# A nanobody against 6-O-methylguanine DNA methyltransferase

The target, 6-O-methylguanine DNA methyltransferase: MDNETKKDLDLQHSHWEKHWDHSKNPQSFFESPSNAVKIAAKQFKKKGNTKVLELGGGLGRDTLYLAKQGFQVHVLEYTEKGVQTIRDKAKAAGLIDSIIVIQHDVRESLPFEKDYFDYCFSHMLYCMAFTNKELEFLSQEIKRVLKQSAINVYTVRNTKDSMFGTGTHKGGNMYEIQGFIINFFDEIMIKRLSKGFELLEINEFEEGELPKRLYSVTLKKI

The starting nanobody, numbered sequentially along its chain: QVQLVETGGGLVQPGGSLRLSCAASGFDIRYYATGWARQVPGKGLEWVSYIITKNSIYYQSSVKGRFTISRDNAKSTVYLQMNSLKPEDTAVYYCARAKSGAPRLENVDDADYWGQGTQVTVSS

All structures and changes in binding were computed predictions, and none was checked by experiment.

## CDR2 and its neighbour CDR1

In the I52V/N55R variant, the binder's predicted hold on the target was stronger than the starting design's. I52 had only grazed target I102, whereas the smaller V52 rested against target P111. N55 had leaned on target Q103, while the longer, positive R55 formed salt bridges with target D105 and E108, despite lying near the target's positive K6 and R107. The binder also shifted, and its R104 gained a hydrogen bond to the backbone of target V101. Either mutation could have been responsible, and both were carried forward as the baseline, the best design so far.

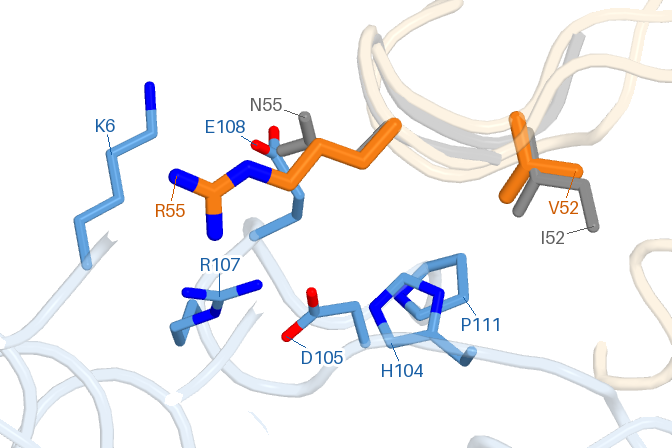
I52V/N55R near target D105, E108 and P111, with the old binder laid onto the new pose, old side chains in gray, new ones in orange and target residues in blue. Only one of the repeated predictions is pictured each time, with dashes for its possible hydrogen bonds; the text follows the consensus of the predictions, so the two can differ.

Under Y31R/S56N, predicted binding was far worse, and the baseline stood. Y31 had packed against target F112, E113 and R144, while S56 had skimmed target Q103, H104 and D105. The variant could not be placed reliably, so its contacts were unknown. Plausibly, arginine gave up useful aromatic packing and brought a positive charge too near target R144.

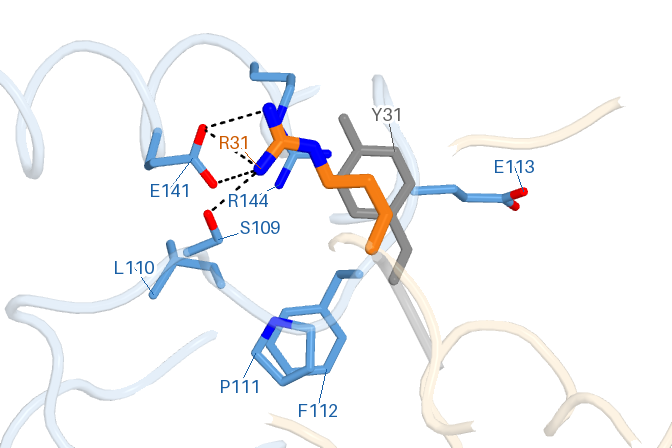
Y31R beside target F112, E113 and R144.

For this binder, S56N/Y58H helped predicted binding. In place of serine's glancing contacts, N56 hydrogen-bonded to target H104 and the backbone of target Q103. An amide reaches farther than a hydroxyl and offers separate donor and acceptor groups, which probably suited this polar patch. Y58 had made no steady contact, and H58 only brushed target Q103, so N56 was the likelier contributor, though it was not tested alone. Binder R55 lost its salt bridge to target E108. Both mutations joined the baseline.

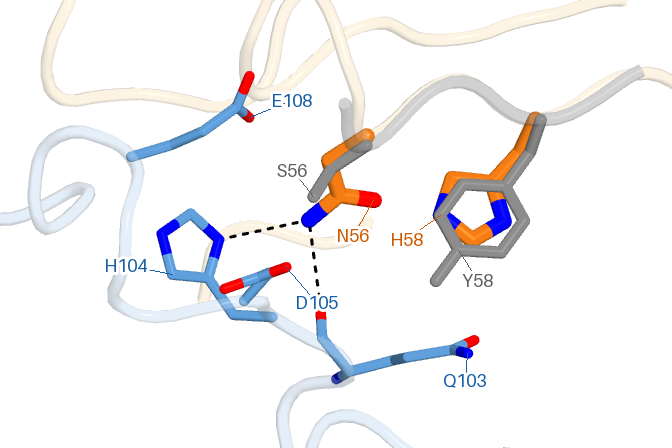
S56N/Y58H with target Q103, H104, D105 and E108.

## The middle of CDR3

The binder carrying G101L was predicted to underperform the baseline by a wide margin, and was set aside. The backbone of G101 had hydrogen-bonded to target H74, and with leucine no dependable arrangement emerged. Glycine allows close approach and backbone angles that other residues find costly, so leucine may have crowded the site or distorted the loop.

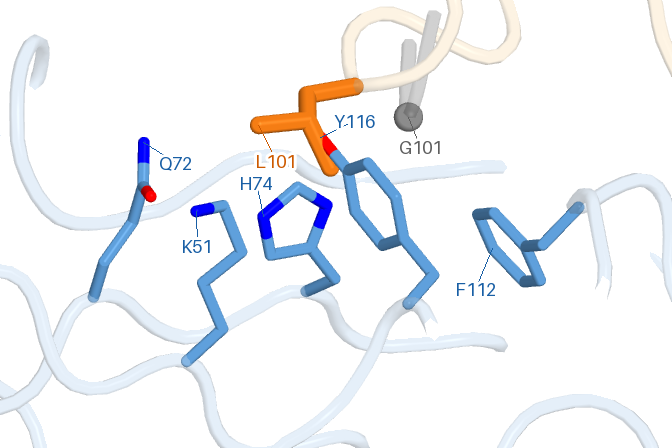
G101L laid onto the earlier design's pose, near target H74, F112 and Y116.

The P103M change seemed to hurt badly in the predictions and was not kept. Methionine lay against target I102, P111 and F112, just as proline had. Elsewhere, binder Y31 gained contact with target P111, but binder T53 lost its hydrogen bond and packing with target E108, and binder R55 lost a salt bridge that it made to target D10 in the baseline. The local contacts did not explain the drop. Perhaps proline's ring held the loop in a shape that flexible methionine could not maintain.

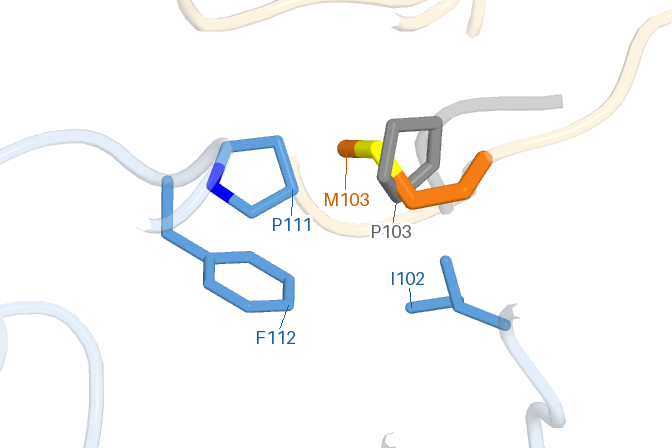
P103M against target I102, P111 and F112.

## Polar contacts across CDR2 and CDR3

In the T53I/E106L variant, the computed hold on the target was far weaker, leaving the baseline unchanged. T53 had both packed against and hydrogen-bonded to target E108, and E106 had formed a salt bridge with target R87. The new complex was too uncertain to read. Isoleucine has no hydroxyl and leucine no charge, so either lost interaction could have mattered.

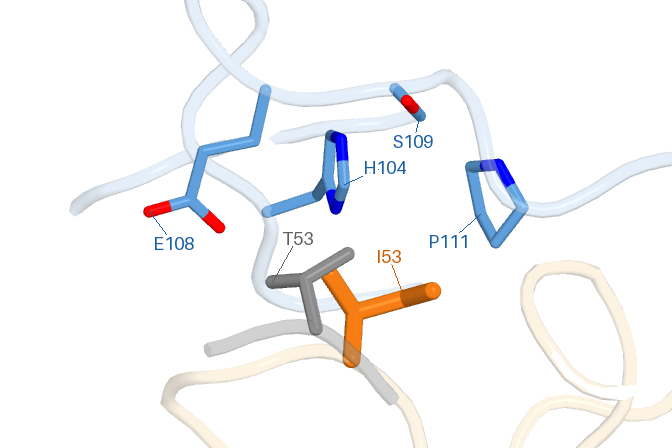
T53I among target H104, E108, S109 and P111.

Under N56R/R104V, modelled binding was much worse, and neither mutation was retained. R56 kept the hydrogen bond to the backbone of target Q103 and lay against that residue, but lacked asparagine's bond to target H104. R104 had bonded to the backbone of target V101 despite the like charge of nearby target R87, whereas V104 found no steady partner. The salt bridges from binder R55 and E106 to target D10 and R87 also disappeared, as did binder P103's contact with target F112. Any relief of repulsion was apparently outweighed.

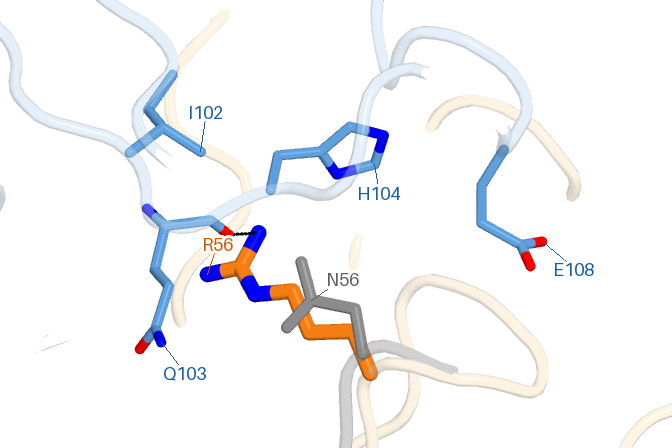
N56R with target I102, Q103, H104 and E108.

For this binder, T53V/G101L severely hindered predicted binding and was dropped. T53 and G101 had hydrogen-bonded to target E108 and H74 respectively, and the variant had no trustworthy placement. Valine resembles threonine in shape but lacks its hydroxyl, which would normally make an informative comparison. Because G101L had already been very damaging alone, however, this step said little about T53V.

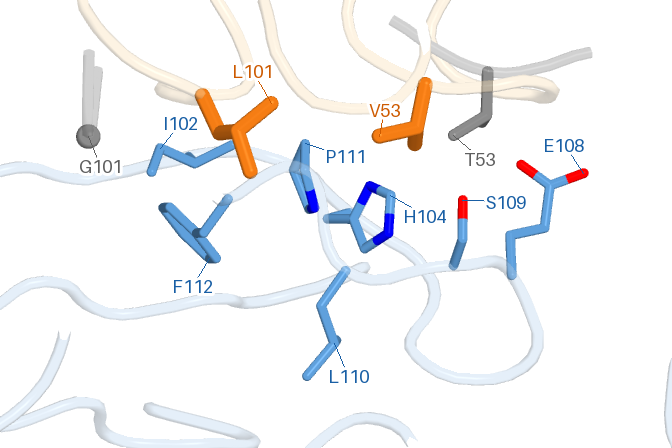
T53V/G101L laid onto the earlier design's pose, with target H104, E108, P111 and F112.

The binder carrying N56S/S100H fell short of the baseline in predicted binding and did not replace it. S56 still bonded to the backbone of target Q103 but not to target H104. At binder position 100, a backbone hydrogen bond to target Y116 gave way to histidine packing against target F112, E113 and Y116, with a bond to the E113 backbone. Binder R55 regained its salt bridge to target E108, while binder P103 lost target F112. The new contacts evidently did not make up for the losses.

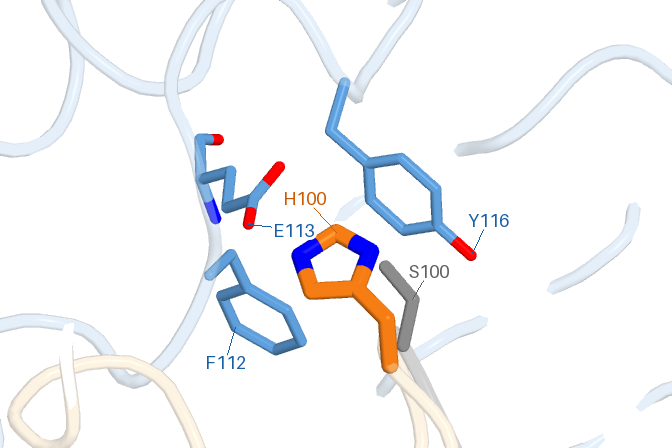
S100H beside target F112, E113 and Y116.

## The target surface from E108 to Y116

The Y31M/R55E change seemed to hurt predicted binding greatly, so the baseline stayed. Methionine removed the ring that had rested on target F112, E113 and R144. Glutamate reversed the charge of a side chain that had paired with target D10 and lain along target E108. Repulsion from those acids was a reasonable suspect, but there was no reliable structure in which to check it.

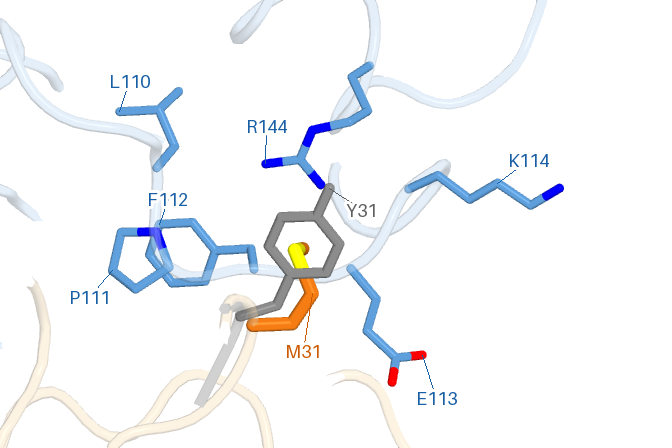
Y31M laid onto the earlier design's pose, near target F112, E113 and R144.

In the R30G/T53V variant, the predicted hold was much weaker, and the pair was discarded. R30 had made only marginal contact with target S109 and P111, while T53 had bonded to target E108. How the variant sat remained unresolved. The missing hydroxyl could have been responsible, but glycine might also have loosened CDR1.

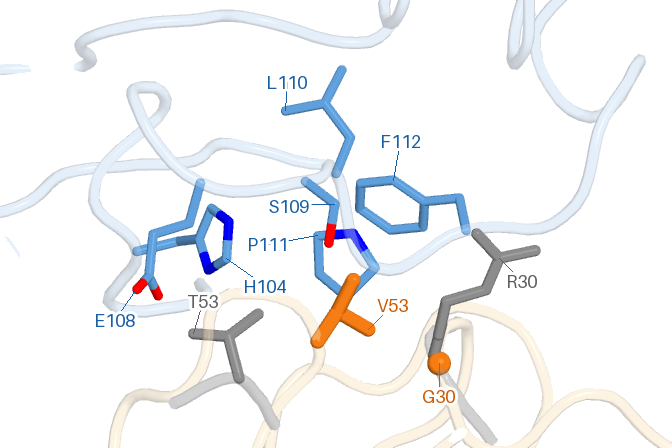
R30G/T53V laid onto the earlier design's pose, with target H104, E108, S109 and P111.

Under T53S/A102P, computed binding was worse, and the baseline held. P102 rested on target I100 as alanine had. S53 kept a hydroxyl yet only skimmed target Q103, H104 and E108, suggesting that threonine's methyl group helped to seat it. The binder shifted, bringing its R30 onto target S109 and its K54 backbone into a hydrogen bond with target E108. Meanwhile binder Y31 lost target E113, and binder R55 lost its bonds to target D10 and E108. Either mutation might have caused that movement.

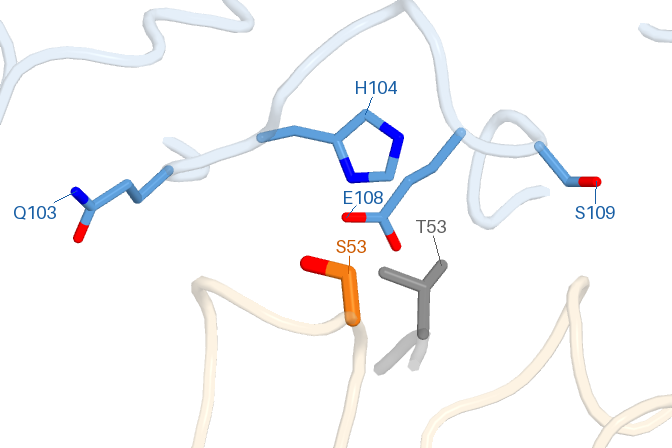
T53S near target Q103, H104, E108 and S109.

For this binder, S100P helped predicted binding and entered the baseline. Proline made the same backbone hydrogen bond to target Y116 as serine, so the contacts did not account for the gain. Because its ring restricts the backbone, proline may have held CDR3 closer to its bound shape, lowering the cost of ordering the loop.

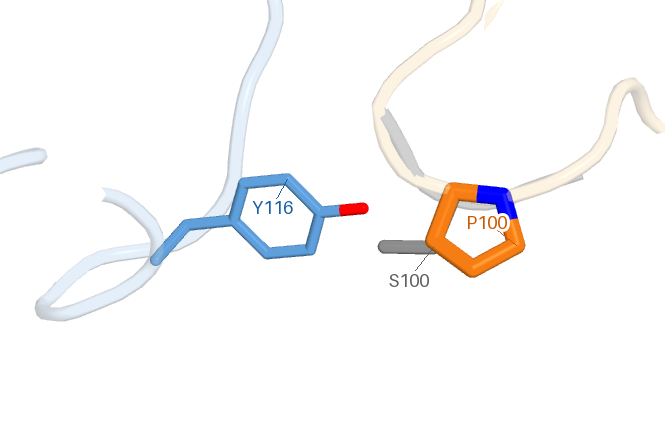
S100P beside target Y116.

The binder carrying Y31M/R104Y was predicted to fall far below this new baseline and was not taken forward. Y31 had packed against target F112, E113 and R144, and R104 had bonded to the backbone of target V101. Neither replacement could be located with confidence. Both positions had featured in earlier large losses, but always alongside another mutation, so their separate costs remained unknown.

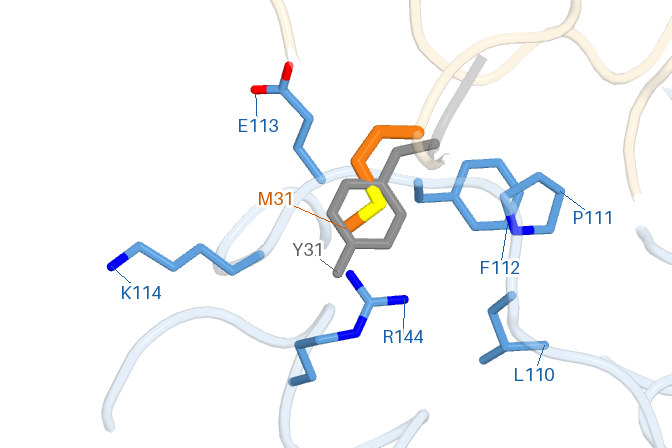
Y31M laid onto the earlier design's pose, with target P111, F112, E113 and R144.

The R30F/P100L change seemed to hurt sharply in the predictions and was rejected. R30 had scarcely reached target P111, P100 had bonded through its backbone to target Y116, and the variant yielded no convincing complex. Leucine would have released proline's restraint on the loop, although replacing a charged CDR1 residue with a hydrophobic ring could also have contributed.

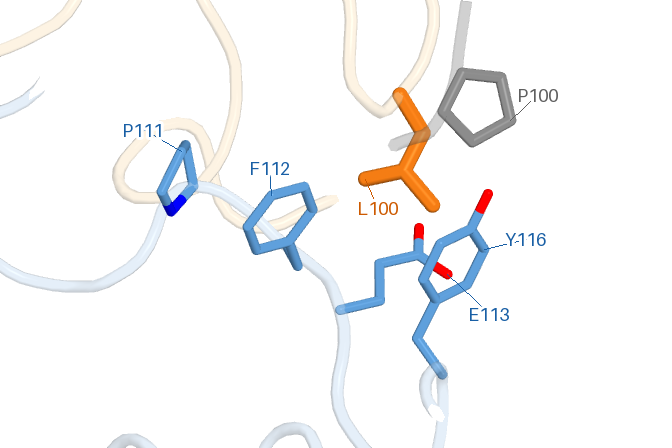
P100L near target P111, F112, E113 and Y116.

In the R55L variant, the modelled hold on the target was far weaker, so arginine stayed. R55 had lain along target E108 and made a backbone hydrogen bond to it. Leucine instead settled against target Y78, Q103, H104 and D105, and the binder moved. Binder R30 bonded to target S109, and binder T53 traded target E108 for Q103 and P111, while binder V52 lost target P111. R55 had no salt bridge in this baseline, so its value may have lain in keeping CDR2 aligned on target E108.

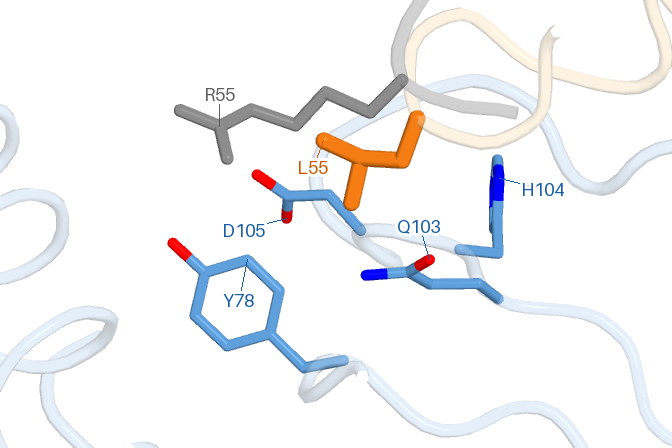
R55L with the old binder laid onto the new pose, near target Y78, Q103, H104 and D105.

## The whole interface

The best design carried I52V/N55R/S56N/Y58H/S100P and was predicted to bind far better than the start.

Its sequence: QVQLVETGGGLVQPGGSLRLSCAASGFDIRYYATGWARQVPGKGLEWVSYIVTKRNIHYQSSVKGRFTISRDNAKSTVYLQMNSLKPEDTAVYYCARAKPGAPRLENVDDADYWGQGTQVTVSS

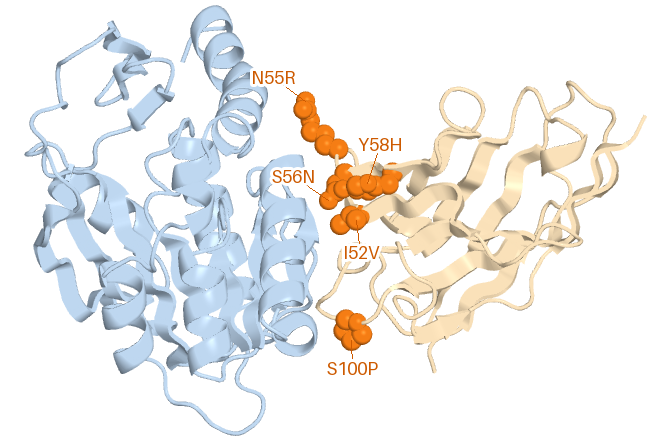
The final complex, with the target pale blue, the binder pale orange and the side chains that differ from the start as orange spheres.

In CDR2, the predictions favored a compact hydrophobic V52 on target P111 beside well-fitted polar side chains. Binder T53 offered a hydroxyl and packing to target E108, the long R55 lay along the same residue, and the amide of N56 reached target Q103 and H104. Of these, only position 55 was tested alone, and binder H58 had no clear role.

In CDR3, they favored residues that shape the backbone, with single mutations supporting P100 by target Y116, G101 by target H74, and P103 on the target's hydrophobic I102, P111 and F112. Paired mutations suggested, less firmly, keeping the binder's aromatic Y31 on target F112, E113 and R144, its R104 at the backbone of target V101, and its acidic E106 opposite target R87. Binder Y32 bonded to target E113 but was never varied.

The clearest things to avoid in the binder were leucine at 55 or 101 and methionine at 103. More broadly, the predictions favored preserving polar partners and loop shape over adding hydrophobic bulk.